What a nanobody needs to hold the metal-site face of peptide deformylase

The most distinctive residue at this site is a cysteine, set in a loop at the edge of an acidic strand. The target is bacterial peptide deformylase, an enzyme that uses this cysteine and two histidines to hold the metal with which it removes formyl groups from new proteins. The binder is a nanobody, a single antibody domain that makes contact through three loops, CDR1, CDR2 and CDR3. Both the structures and every effect on binding described here were computed, not measured in an experiment.

Target sequence: MSLLNIRVYPDPILKEKIPESNIADEQLIKYFKIMPEIMYDNNGAGLAAPQIGIKERIITLDVGDGLLFMINPIIVEKSKEEETDEEGCLSVPGTYLDIIRSKSVTVEYYDEKLKKRSKKLKELAARAVQHEIDHLNGIIILDRVDRKTRLKAEMEYMDYIKKRY

Starting nanobody: EVQLQASGGGLVQAGGSLRLSCAASGSNFLIVSWAWYRQSPGKERELVAKSTPRGTEYADSVKGRFTISNDAAKNTVDLQMNSLKPEDTAVYYCNAELAVLLARRRSGNNVWGQGTQVTVSS

Here is the predicted structure of the unmutated complex.
Amino acid sequence: MSLLNIRVYPDPILKEKIPESNIADEQLIKYFKIMPEIMYDNNGAGLAAPQIGIKERIITLDVGDGLLFMINPIIVEKSKEEETDEEGCLSVPGTYLDIIRSKSVTVEYYDEKLKKRSKKLKELAARAVQHEIDHLNGIIILDRVDRKTRLKAEMEYMDYIKKRY
Amino acid sequence: EVQLQASGGGLVQAGGSLRLSCAASGSNFLIVSWAWYRQSPGKERELVAKSTPRGTEYADSVKGRFTISNDAAKNTVDLQMNSLKPEDTAVYYCNAELAVLLARRRSGNNVWGQGTQVTVSS
């Protein structure tokens, strides 16, 4: 259905800070079957629920080390070391921006069995989880660059989208 | 910055075997799927085999004879080609799709290797 299409900038859901998901709601685990399929079908290393129109604090990640499913993920620790590298986004197709992220983070979350977990992520996984948690806070890669860079990227993006639609 | 290097082609008699290899190099990338394509003179490039997180796919003409496999730690993909036929003669190309998060503005998320010639004599 249309709920499961990737939402793209400037869709308003991408700007919303999503409220904490109710961990007592056992129906949240239905997204464990749905979200990874959408992520993989779109060549994603990650996916956040608002990107498919779902207002829950749920993300999925797979950077080659296996699938992670996280409900209410929160970064509790970040390395002081940072790295700048190019990022794309399923919700800003055709746009690639240099984004600064912490090289490692510790994330607390609830898994697909609704059990609390803590995990230290490094390198690609750290970048991915920071990117996906941004979506839960209404932040996209366009929000992570300076004004000049953003304006140029928005102009190129609008031209790109016009040619597709 | 992500480059694919294919190797392993050559001349072989019908019924023989060849193993093609393709290696990716670069920094800070993630390959989410691999494919082998082939192109005979005067024809369009066609899919031979594809490996994704959801499994493998093969062209009907190669099922049971060809096997795609990859090594995530080495960023390599292989194509084992058995029971080769003259109609398998083509230039073979490896292809990788990068995770969208880690795609490069220059190549996007779809990277191609140089072709390697496979010639099967009757």

Residues are numbered sequentially along each chain. The cysteine is Cys89 of the target. Before it runs the acidic stretch Glu83, Asp85, Glu86 and Glu87; around it lie Asn43 and Ala45, the aromatic ring of Tyr96, and a helix carrying Leu124, Arg127, Ala128 and His131. In the starting model, CDR3 of the binder did most of the work. Its Val100 lay against Cys89 and paired backbone to backbone with target Asn43, while its Leu101 paired in the same way with target Gly88. CDR1 and CDR2 held the rim. Each round below changed one or two binder residues and was compared with the current lead, the best design up to that point.

The first round joined Ala99→Ser + Arg105→Trp, both in CDR3. Ala99 packed against target Ala45. Arg105 formed a salt bridge with target Glu86, bonded to the backbone of Tyr96, and lay against both residues. Applied to this binder, the pair was predicted to yield a much looser binder of the target, and the starting design remained the current lead. The model gave no dependable placement for the new side chains. One likely factor is that tryptophan carries no charge with which to answer Glu86, though the two mutations were not separated.

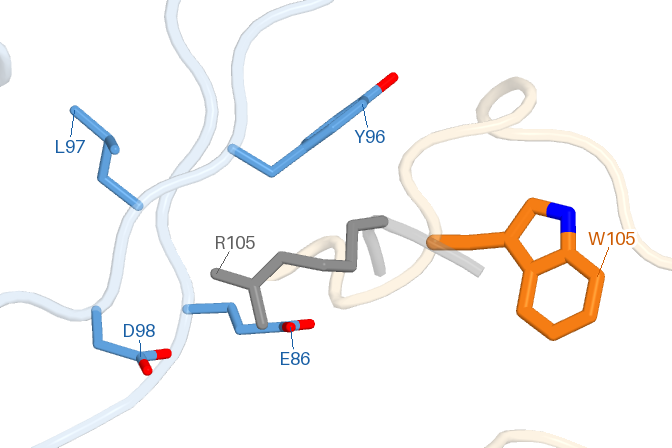
Binder Arg105→Trp, laid onto the earlier design's pose, near target Glu86 and Tyr96, with the old side chain gray, the new one orange and the target's residues blue. Only one of the repeated predictions is pictured each time, with dashes for its possible hydrogen bonds; only those that persist from model to model count as bonds in the text.

The next round made Leu102→Ile + Gly108→Tyr, again in CDR3. Leu102 packed on target Leu124, and Gly108 only grazed Tyr96. Carrying both mutations, the binder was expected to attach to the target less firmly, so neither was kept. No reliable contacts could be read from the model. Tyrosine is far bulkier than glycine and may have been hard to accommodate, but the isoleucine could equally have contributed.

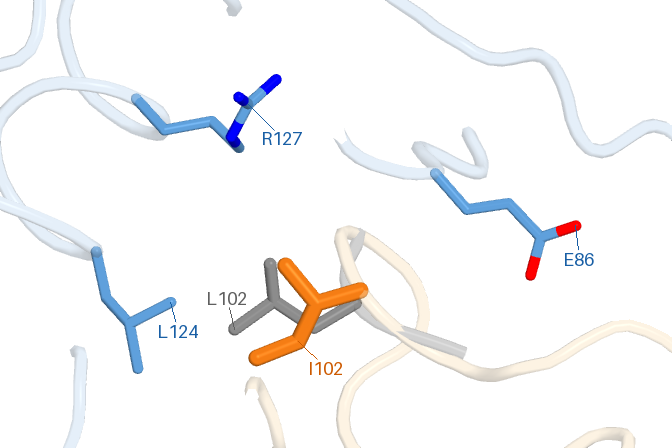
Binder Leu102→Ile near target Glu86, Leu124 and Arg127.

Val32→Asn + Arg104→Lys came next. Val32, in CDR1, packed on target Asn43; Arg104, in CDR3, formed a salt bridge with target Asp85. The variant, modelled in complex with the target, was seemingly no different as a binder, and the lead was left unchanged. Asn32 still lay against Asn43 and now hydrogen-bonded to it and to the backbone of Tyr40, while Lys104 kept the salt bridge with Asp85. Lysine and arginine are both positively charged, which probably explains why that contact survived.

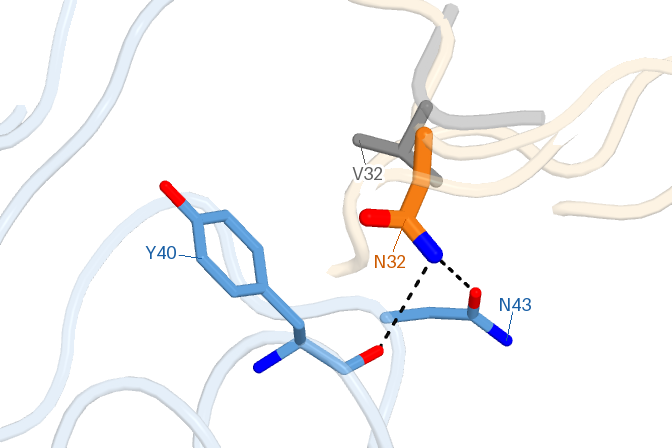
Binder Val32→Asn near target Tyr40 and Asn43.

A single mutation followed, Asn28→Pro in CDR1. Asn28 hydrogen-bonded to target Glu83 and Asp85 and packed on Asp85. Applied to this binder, the change was predicted to yield a looser binder of the target, and asparagine stayed in the lead. Pro28 merely skimmed Asp85. Since proline's side chain cannot hydrogen-bond, the loss of those bonds is a plausible cause, and here no second mutation clouds the picture.

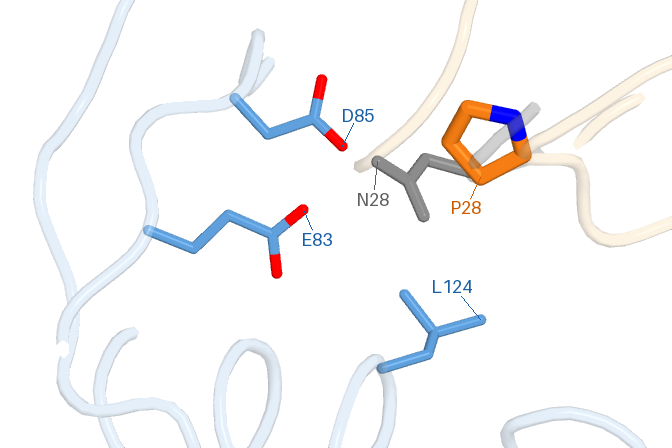
Binder Asn28→Pro near target Glu83, Asp85 and Leu124.

Asn109→Gln tested the far end of CDR3, where Asn109 made only slight contact with target Asn43. Carrying this mutation, the binder was expected to attach to the target with about equal firmness; the lead did not change. Gln109 lightly touched Asn43 and Tyr96. Elsewhere, binder Ala103 lost its packing on Tyr96, and Arg105 lost both its packing on Glu86 and the hydrogen bond from its backbone to that residue. The contacts do not explain why these losses carried no predicted cost.

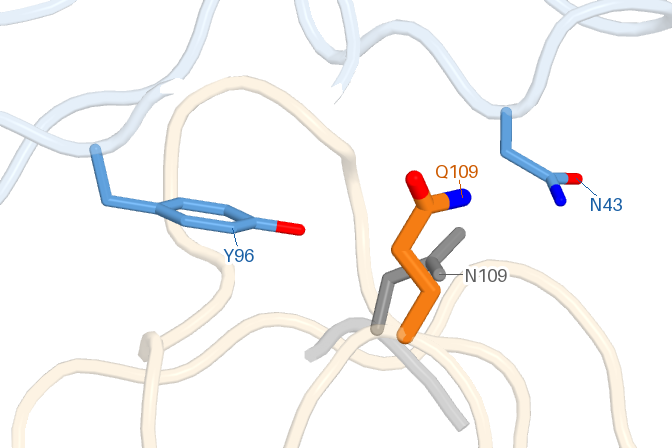
Binder Asn109→Gln near target Asn43 and Tyr96.

The following round paired Leu101→Asn + Arg105→Glu. Leu101 sat at the heart of CDR3, packed on target Ala45, Glu87, Ala128 and His131 and paired by backbone with Gly88. Arg105 still had its salt bridge with Glu86 and its bond to the backbone of Tyr96. The double variant, modelled in complex with the target, was seemingly a weaker binder, and it was set aside. Asn101 kept the Gly88 pairing and bonded to the backbones of Ala45 and Gly46, but packed only on Ala45. Glu105 had no steady contact. Nearby, Leu102 gained packing on Ala45 and Arg127, while Ala99, Val100 and Ala103 each lost a contact. Placing a negative charge near Glu86 probably hurt, though the share of each mutation is unknown.

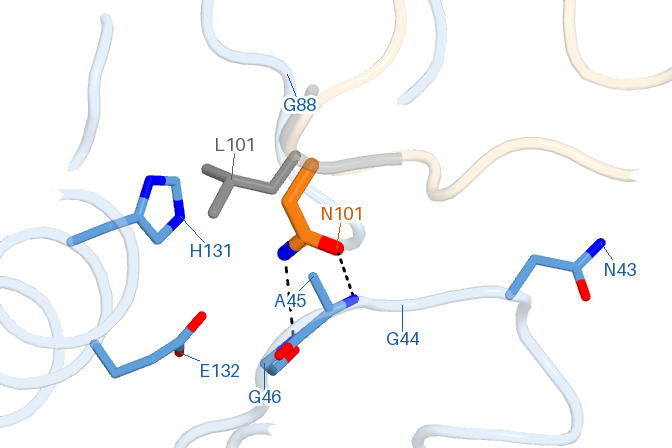
Binder Leu101→Asn near target Ala45, Gly46, Gly88 and His131.

Phe29→Asp + Arg54→Thr then altered CDR1 and CDR2. Phe29 just reached target Leu124, while Arg54 formed a salt bridge with target Asp41. Applied together to this binder, the mutations were predicted to yield a far looser binder of the target, and both were dropped. The model placed neither new residue with confidence. Threonine has no charge to pair with Asp41, which may be part of the reason; the effect of Asp29 cannot be told apart from it.

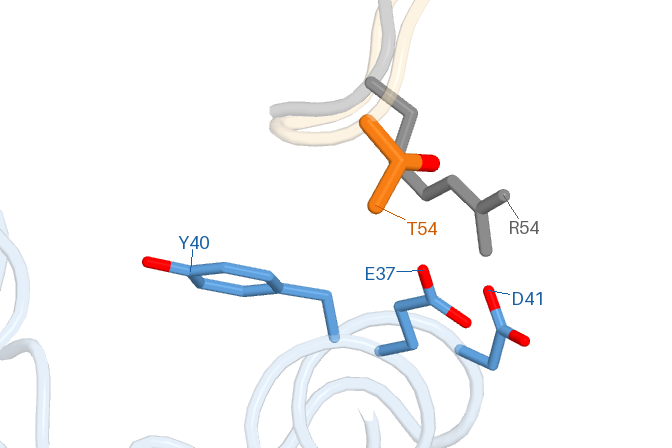
Binder Arg54→Thr near target Glu37, Tyr40 and Asp41.

Positions 101 and 105 were revisited with Leu101→Ser + Arg105→His, replacing the same broad packing of Leu101 and the same Glu86 salt bridge of Arg105. Carrying this pair, the binder was expected to attach to the target less firmly, so the lead stood. Ser101 kept the backbone pairing with Gly88 and bonded to the backbone of Ala45, but its packing was gone, and His105 held nothing steadily. New contacts to Tyr96 from Val100 and Arg104 came with the loss of others, from Val100 to Cys89 and from Ala103 to Tyr96. Serine is small and polar, so it probably could not replace leucine's greasy contact surface.

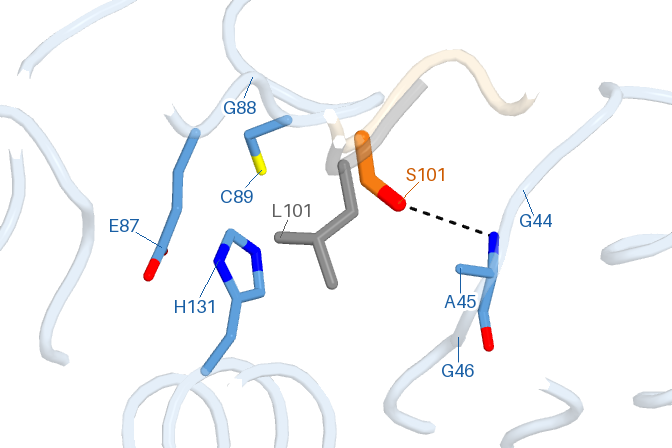
Binder Leu101→Ser near target Ala45, Glu87, Gly88 and His131.

Asn28→Leu + Ala103→Phe touched two loops at once. Asn28 held target Glu83 and Asp85 by hydrogen bonds, and Ala103 packed on target Tyr96. The variant, modelled in complex with the target, was seemingly a much weaker binder, and neither mutation was carried forward. Its contacts could not be assigned reliably. Like proline, leucine has a side chain that cannot hydrogen-bond to the acidic pair, which may have contributed alongside any effect of the large ring at 103.

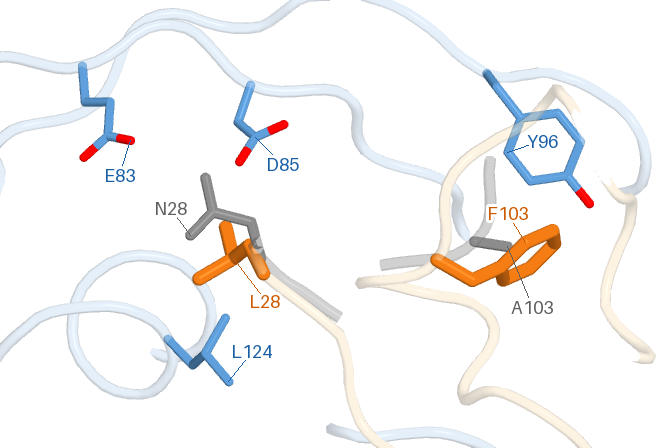
Binder Asn28→Leu + Ala103→Phe near target Glu83, Asp85, Tyr96 and Leu124.

In Leu102→Ile + Ala103→Met, two neighbors in CDR3 changed together: Leu102, packed on target Leu124, and Ala103, packed on target Tyr96. Applied to this binder, the pair was predicted to yield a looser binder of the target, and the lead was retained. Yet both new residues kept their partners, and binder Arg54 gained a salt bridge with Glu37. The listed contacts do not account for the loss.

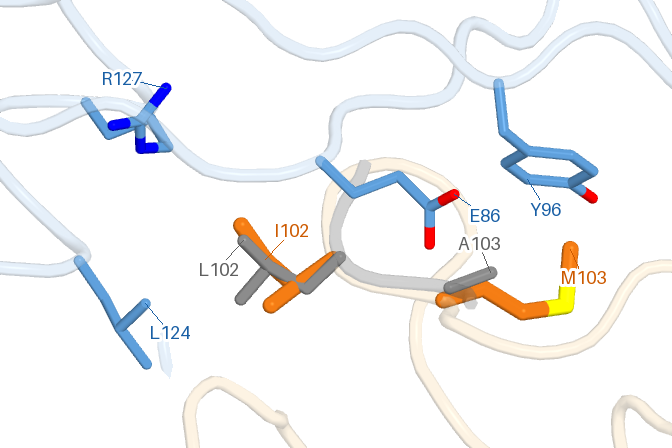
Binder Leu102→Ile + Ala103→Met near target Tyr96, Leu124 and Arg127.

Leu101→Lys + Ala103→Val again replaced the central leucine, with its contacts to target Ala45, Glu87, Ala128 and His131, along with the alanine against Tyr96. Carrying both, the binder was expected to attach to the target far less firmly, and the lead was unaltered. No trustworthy pose emerged. A charged lysine is a poor stand-in for a leucine packed partly on alanines, a likely contributor, although Val103 was not tested alone.

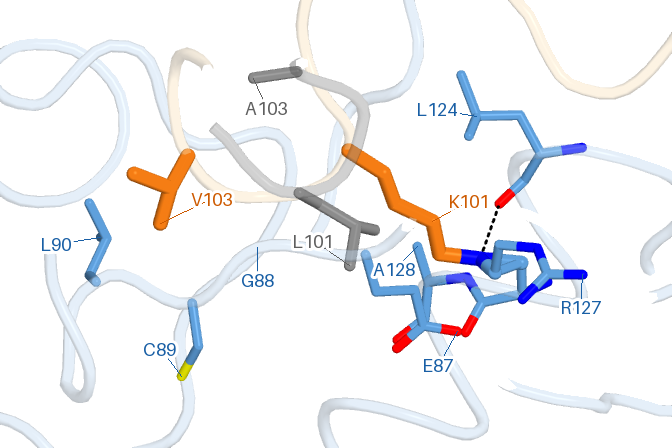
Binder Leu101→Lys + Ala103→Val near target Glu87, Gly88, Leu124 and Ala128.

Val100→Phe + Leu102→Lys changed the residues on either side of Leu101. Val100 paired by backbone with target Asn43 and packed on Asn43, Gly88, Cys89 and Leu90; Leu102 packed on Leu124. The variant, modelled in complex with the target, was seemingly a much weaker binder, and both original residues were retained. The new contacts were too uncertain to describe. Lysine's charge probably suits Leu124 poorly, but the bulk of Phe100 may have mattered as much.

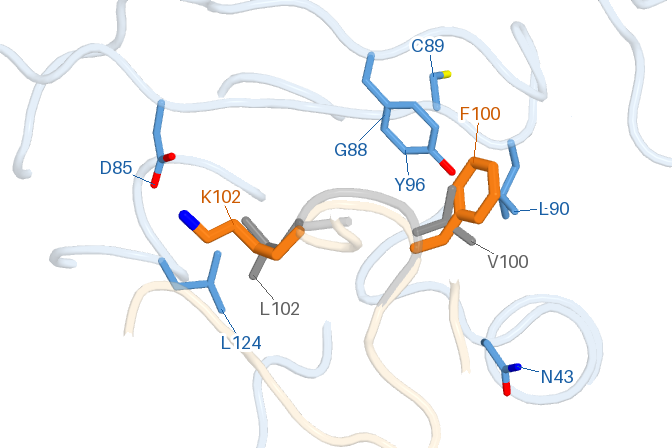
Binder Val100→Phe + Leu102→Lys near target Asn43, Cys89, Leu90 and Leu124.

Glu97→Tyr + Ala99→Trp came at the start of CDR3. Glu97 hydrogen-bonded to target Asn43, and Ala99 packed on target Ala45. Applied to this binder, the two were predicted to yield a much looser binder of the target, and the lead held. Neither aromatic ring was placed dependably. Tryptophan is much larger than alanine and may not have fitted against Ala45, though the loss of Glu97 could also have counted.

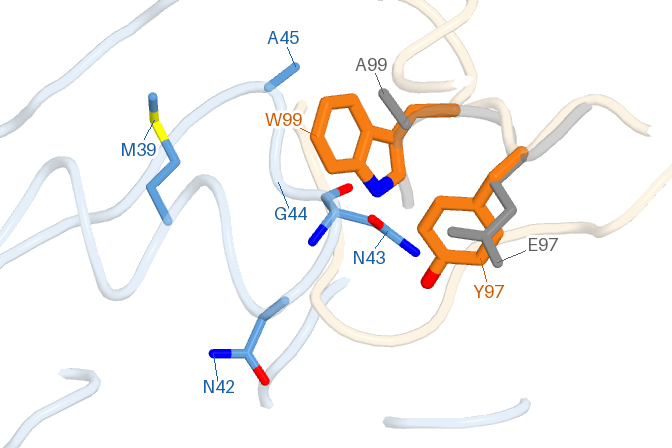
Binder Ala99→Trp + Glu97→Tyr, laid onto the earlier design's pose, near target Asn42, Asn43 and Ala45.

Arg104→Lys returned, this time with Asn109→Ala. Arg104 formed its salt bridge with target Asp85, and Asn109 barely met Asn43. Carrying this pair, the binder was expected to attach to the target more firmly, and both mutations entered the current lead. Lys104 preserved the salt bridge, while Ala109 shifted its faint contact from Asn43 to Tyr96. Such small changes do not explain the gain, and the two mutations were not tested separately.

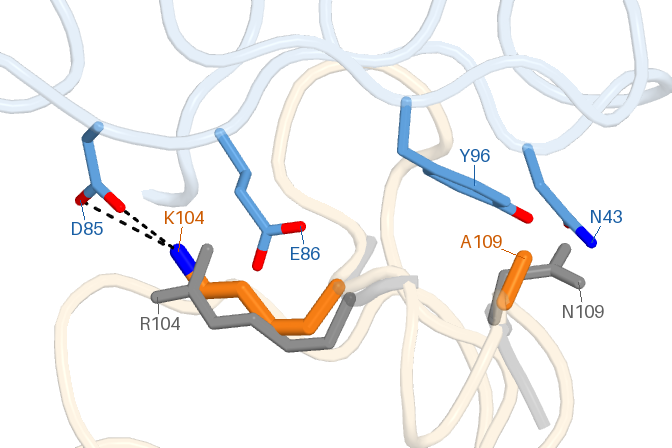
Binder Arg104→Lys + Asn109→Ala near target Asn43, Asp85, Glu86 and Tyr96.

Onto that lead went Leu102→Phe alone, replacing a leucine that packed on target Leu124. The variant, modelled in complex with the target, was seemingly a stronger binder, and Phe102 joined Lys104 and Ala109 in the current lead. Phe102 packed on Leu124 and also on Ala45, Val63 and Arg127. The larger aromatic side chain probably covers more of this largely nonpolar patch.

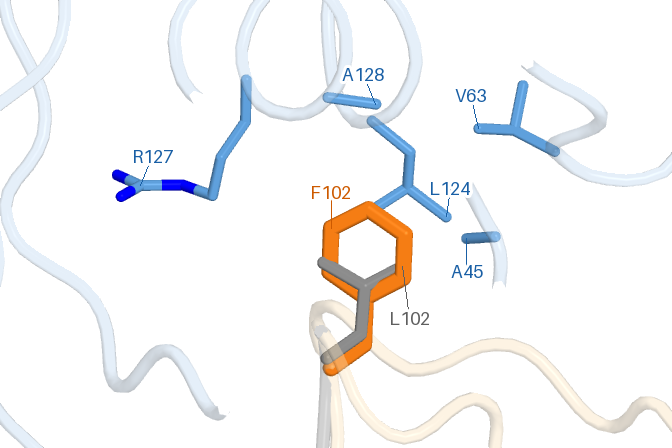
Binder Leu102→Phe near target Ala45, Val63, Leu124 and Arg127.

Val32→Asn was now tried by itself in the new lead, where Val32 still packed on target Asn43. Applied to this binder, it was predicted to yield a binder of the target equivalent to the current lead, and valine was kept. Asn32 packed on Asn43 and hydrogen-bonded to it. The added bond may simply have offset the loss of a nonpolar side chain.

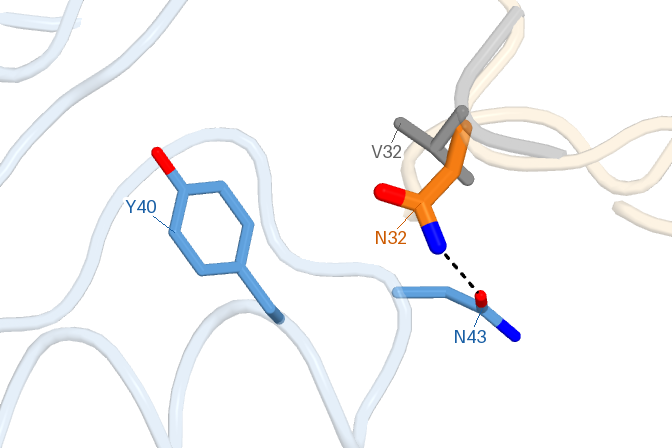
Binder Val32→Asn near target Tyr40 and Asn43.

Lys104→His tested the residue paired with target Asp85. Carrying this mutation, the binder was expected to attach to the target with about equal firmness, and Lys104 stayed. His104 lost the salt bridge and only brushed Glu86 and Tyr96, while binder Asn28 lost its hydrogen bond to Asp85. The contacts alone would suggest a penalty, and they do not show why none was predicted.

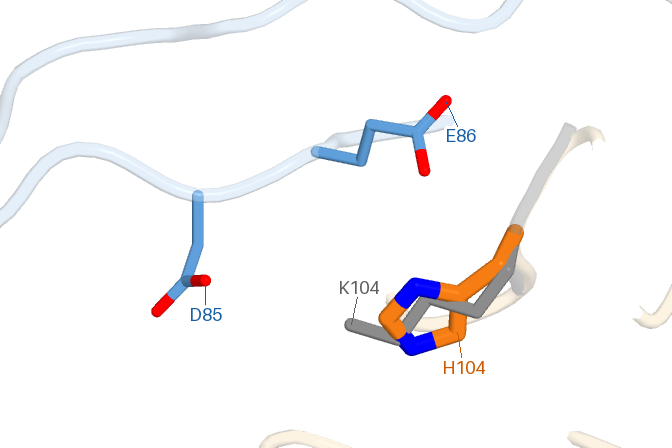
Binder Lys104→His near target Asp85 and Glu86.

Leu98→Tyr changed a CDR3 residue that scarcely met target Asn43. The variant, modelled in complex with the target, was seemingly no different as a binder, and leucine was kept. Tyr98 had the same marginal contact with Asn43, so the side chain probably has little influence here.

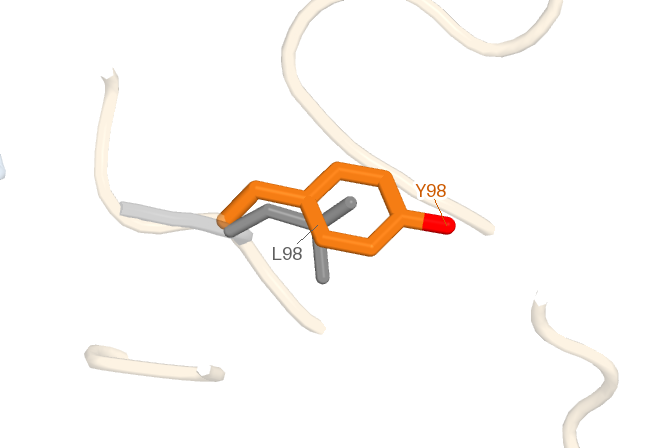
Binder Leu98→Tyr, with no target residue close enough to be drawn.

The overall best design was therefore the starting nanobody with Arg104→Lys, Asn109→Ala and Leu102→Phe. It was predicted to bind far better than the start, with moderate confidence in its modelled interface.

Final nanobody: EVQLQASGGGLVQAGGSLRLSCAASGSNFLIVSWAWYRQSPGKERELVAKSTPRGTEYADSVKGRFTISNDAAKNTVDLQMNSLKPEDTAVYYCNAELAVLFAKRRSGANVWGQGTQVTVSS

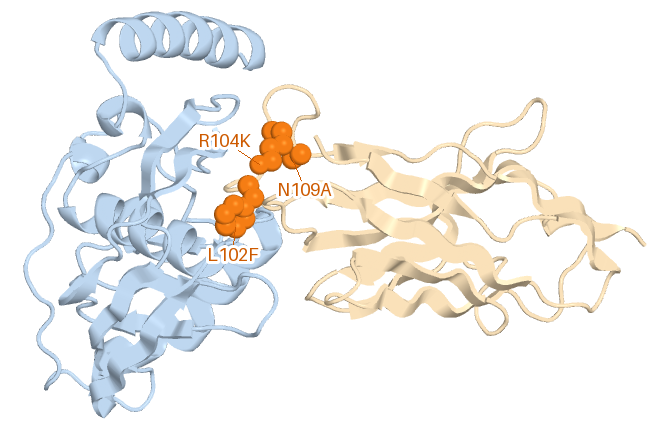
The whole final complex, with the target pale blue, the binder pale orange, and the side chains that differ from the start shown as orange spheres.

What the predictions favor on this target is a CDR3 that lies along Gly88, Cys89 and Leu90 and fills the nonpolar ground beside them. Binder position 102 offers the clearest lesson: a large aromatic side chain suits the patch formed by Ala45, Val63, Leu124 and Arg127, whereas isoleucine and lysine appeared only in weaker pairs. Position 101 seems to want a greasy leucine, since asparagine, serine and lysine all came with losses, though always beside another mutation. Val100 and the small Ala99 and Ala103 are best left alone on the same incomplete evidence.

Around the rim, polarity and charge matter more. Position 28 favors asparagine, which can hydrogen-bond to Glu83 and Asp85; proline alone was enough to weaken the predicted binding. Arginine at 105, facing Glu86, and at 54, facing Asp41 and in the final model Glu37 as well, looks worth keeping, as does Glu97 beside Asn43, but none of these was tested in isolation. Position 104 is more tolerant: lysine keeps the salt bridge with Asp85, yet histidine was predicted to do about as well without it. Positions 32 and 98 also accepted the changes tried, and alanine at 109 is favored only as part of a pair. The things to avoid are polar or charged replacements in the greasy center, a negative charge facing the acidic strand, and the loss of hydrogen bonding at position 28.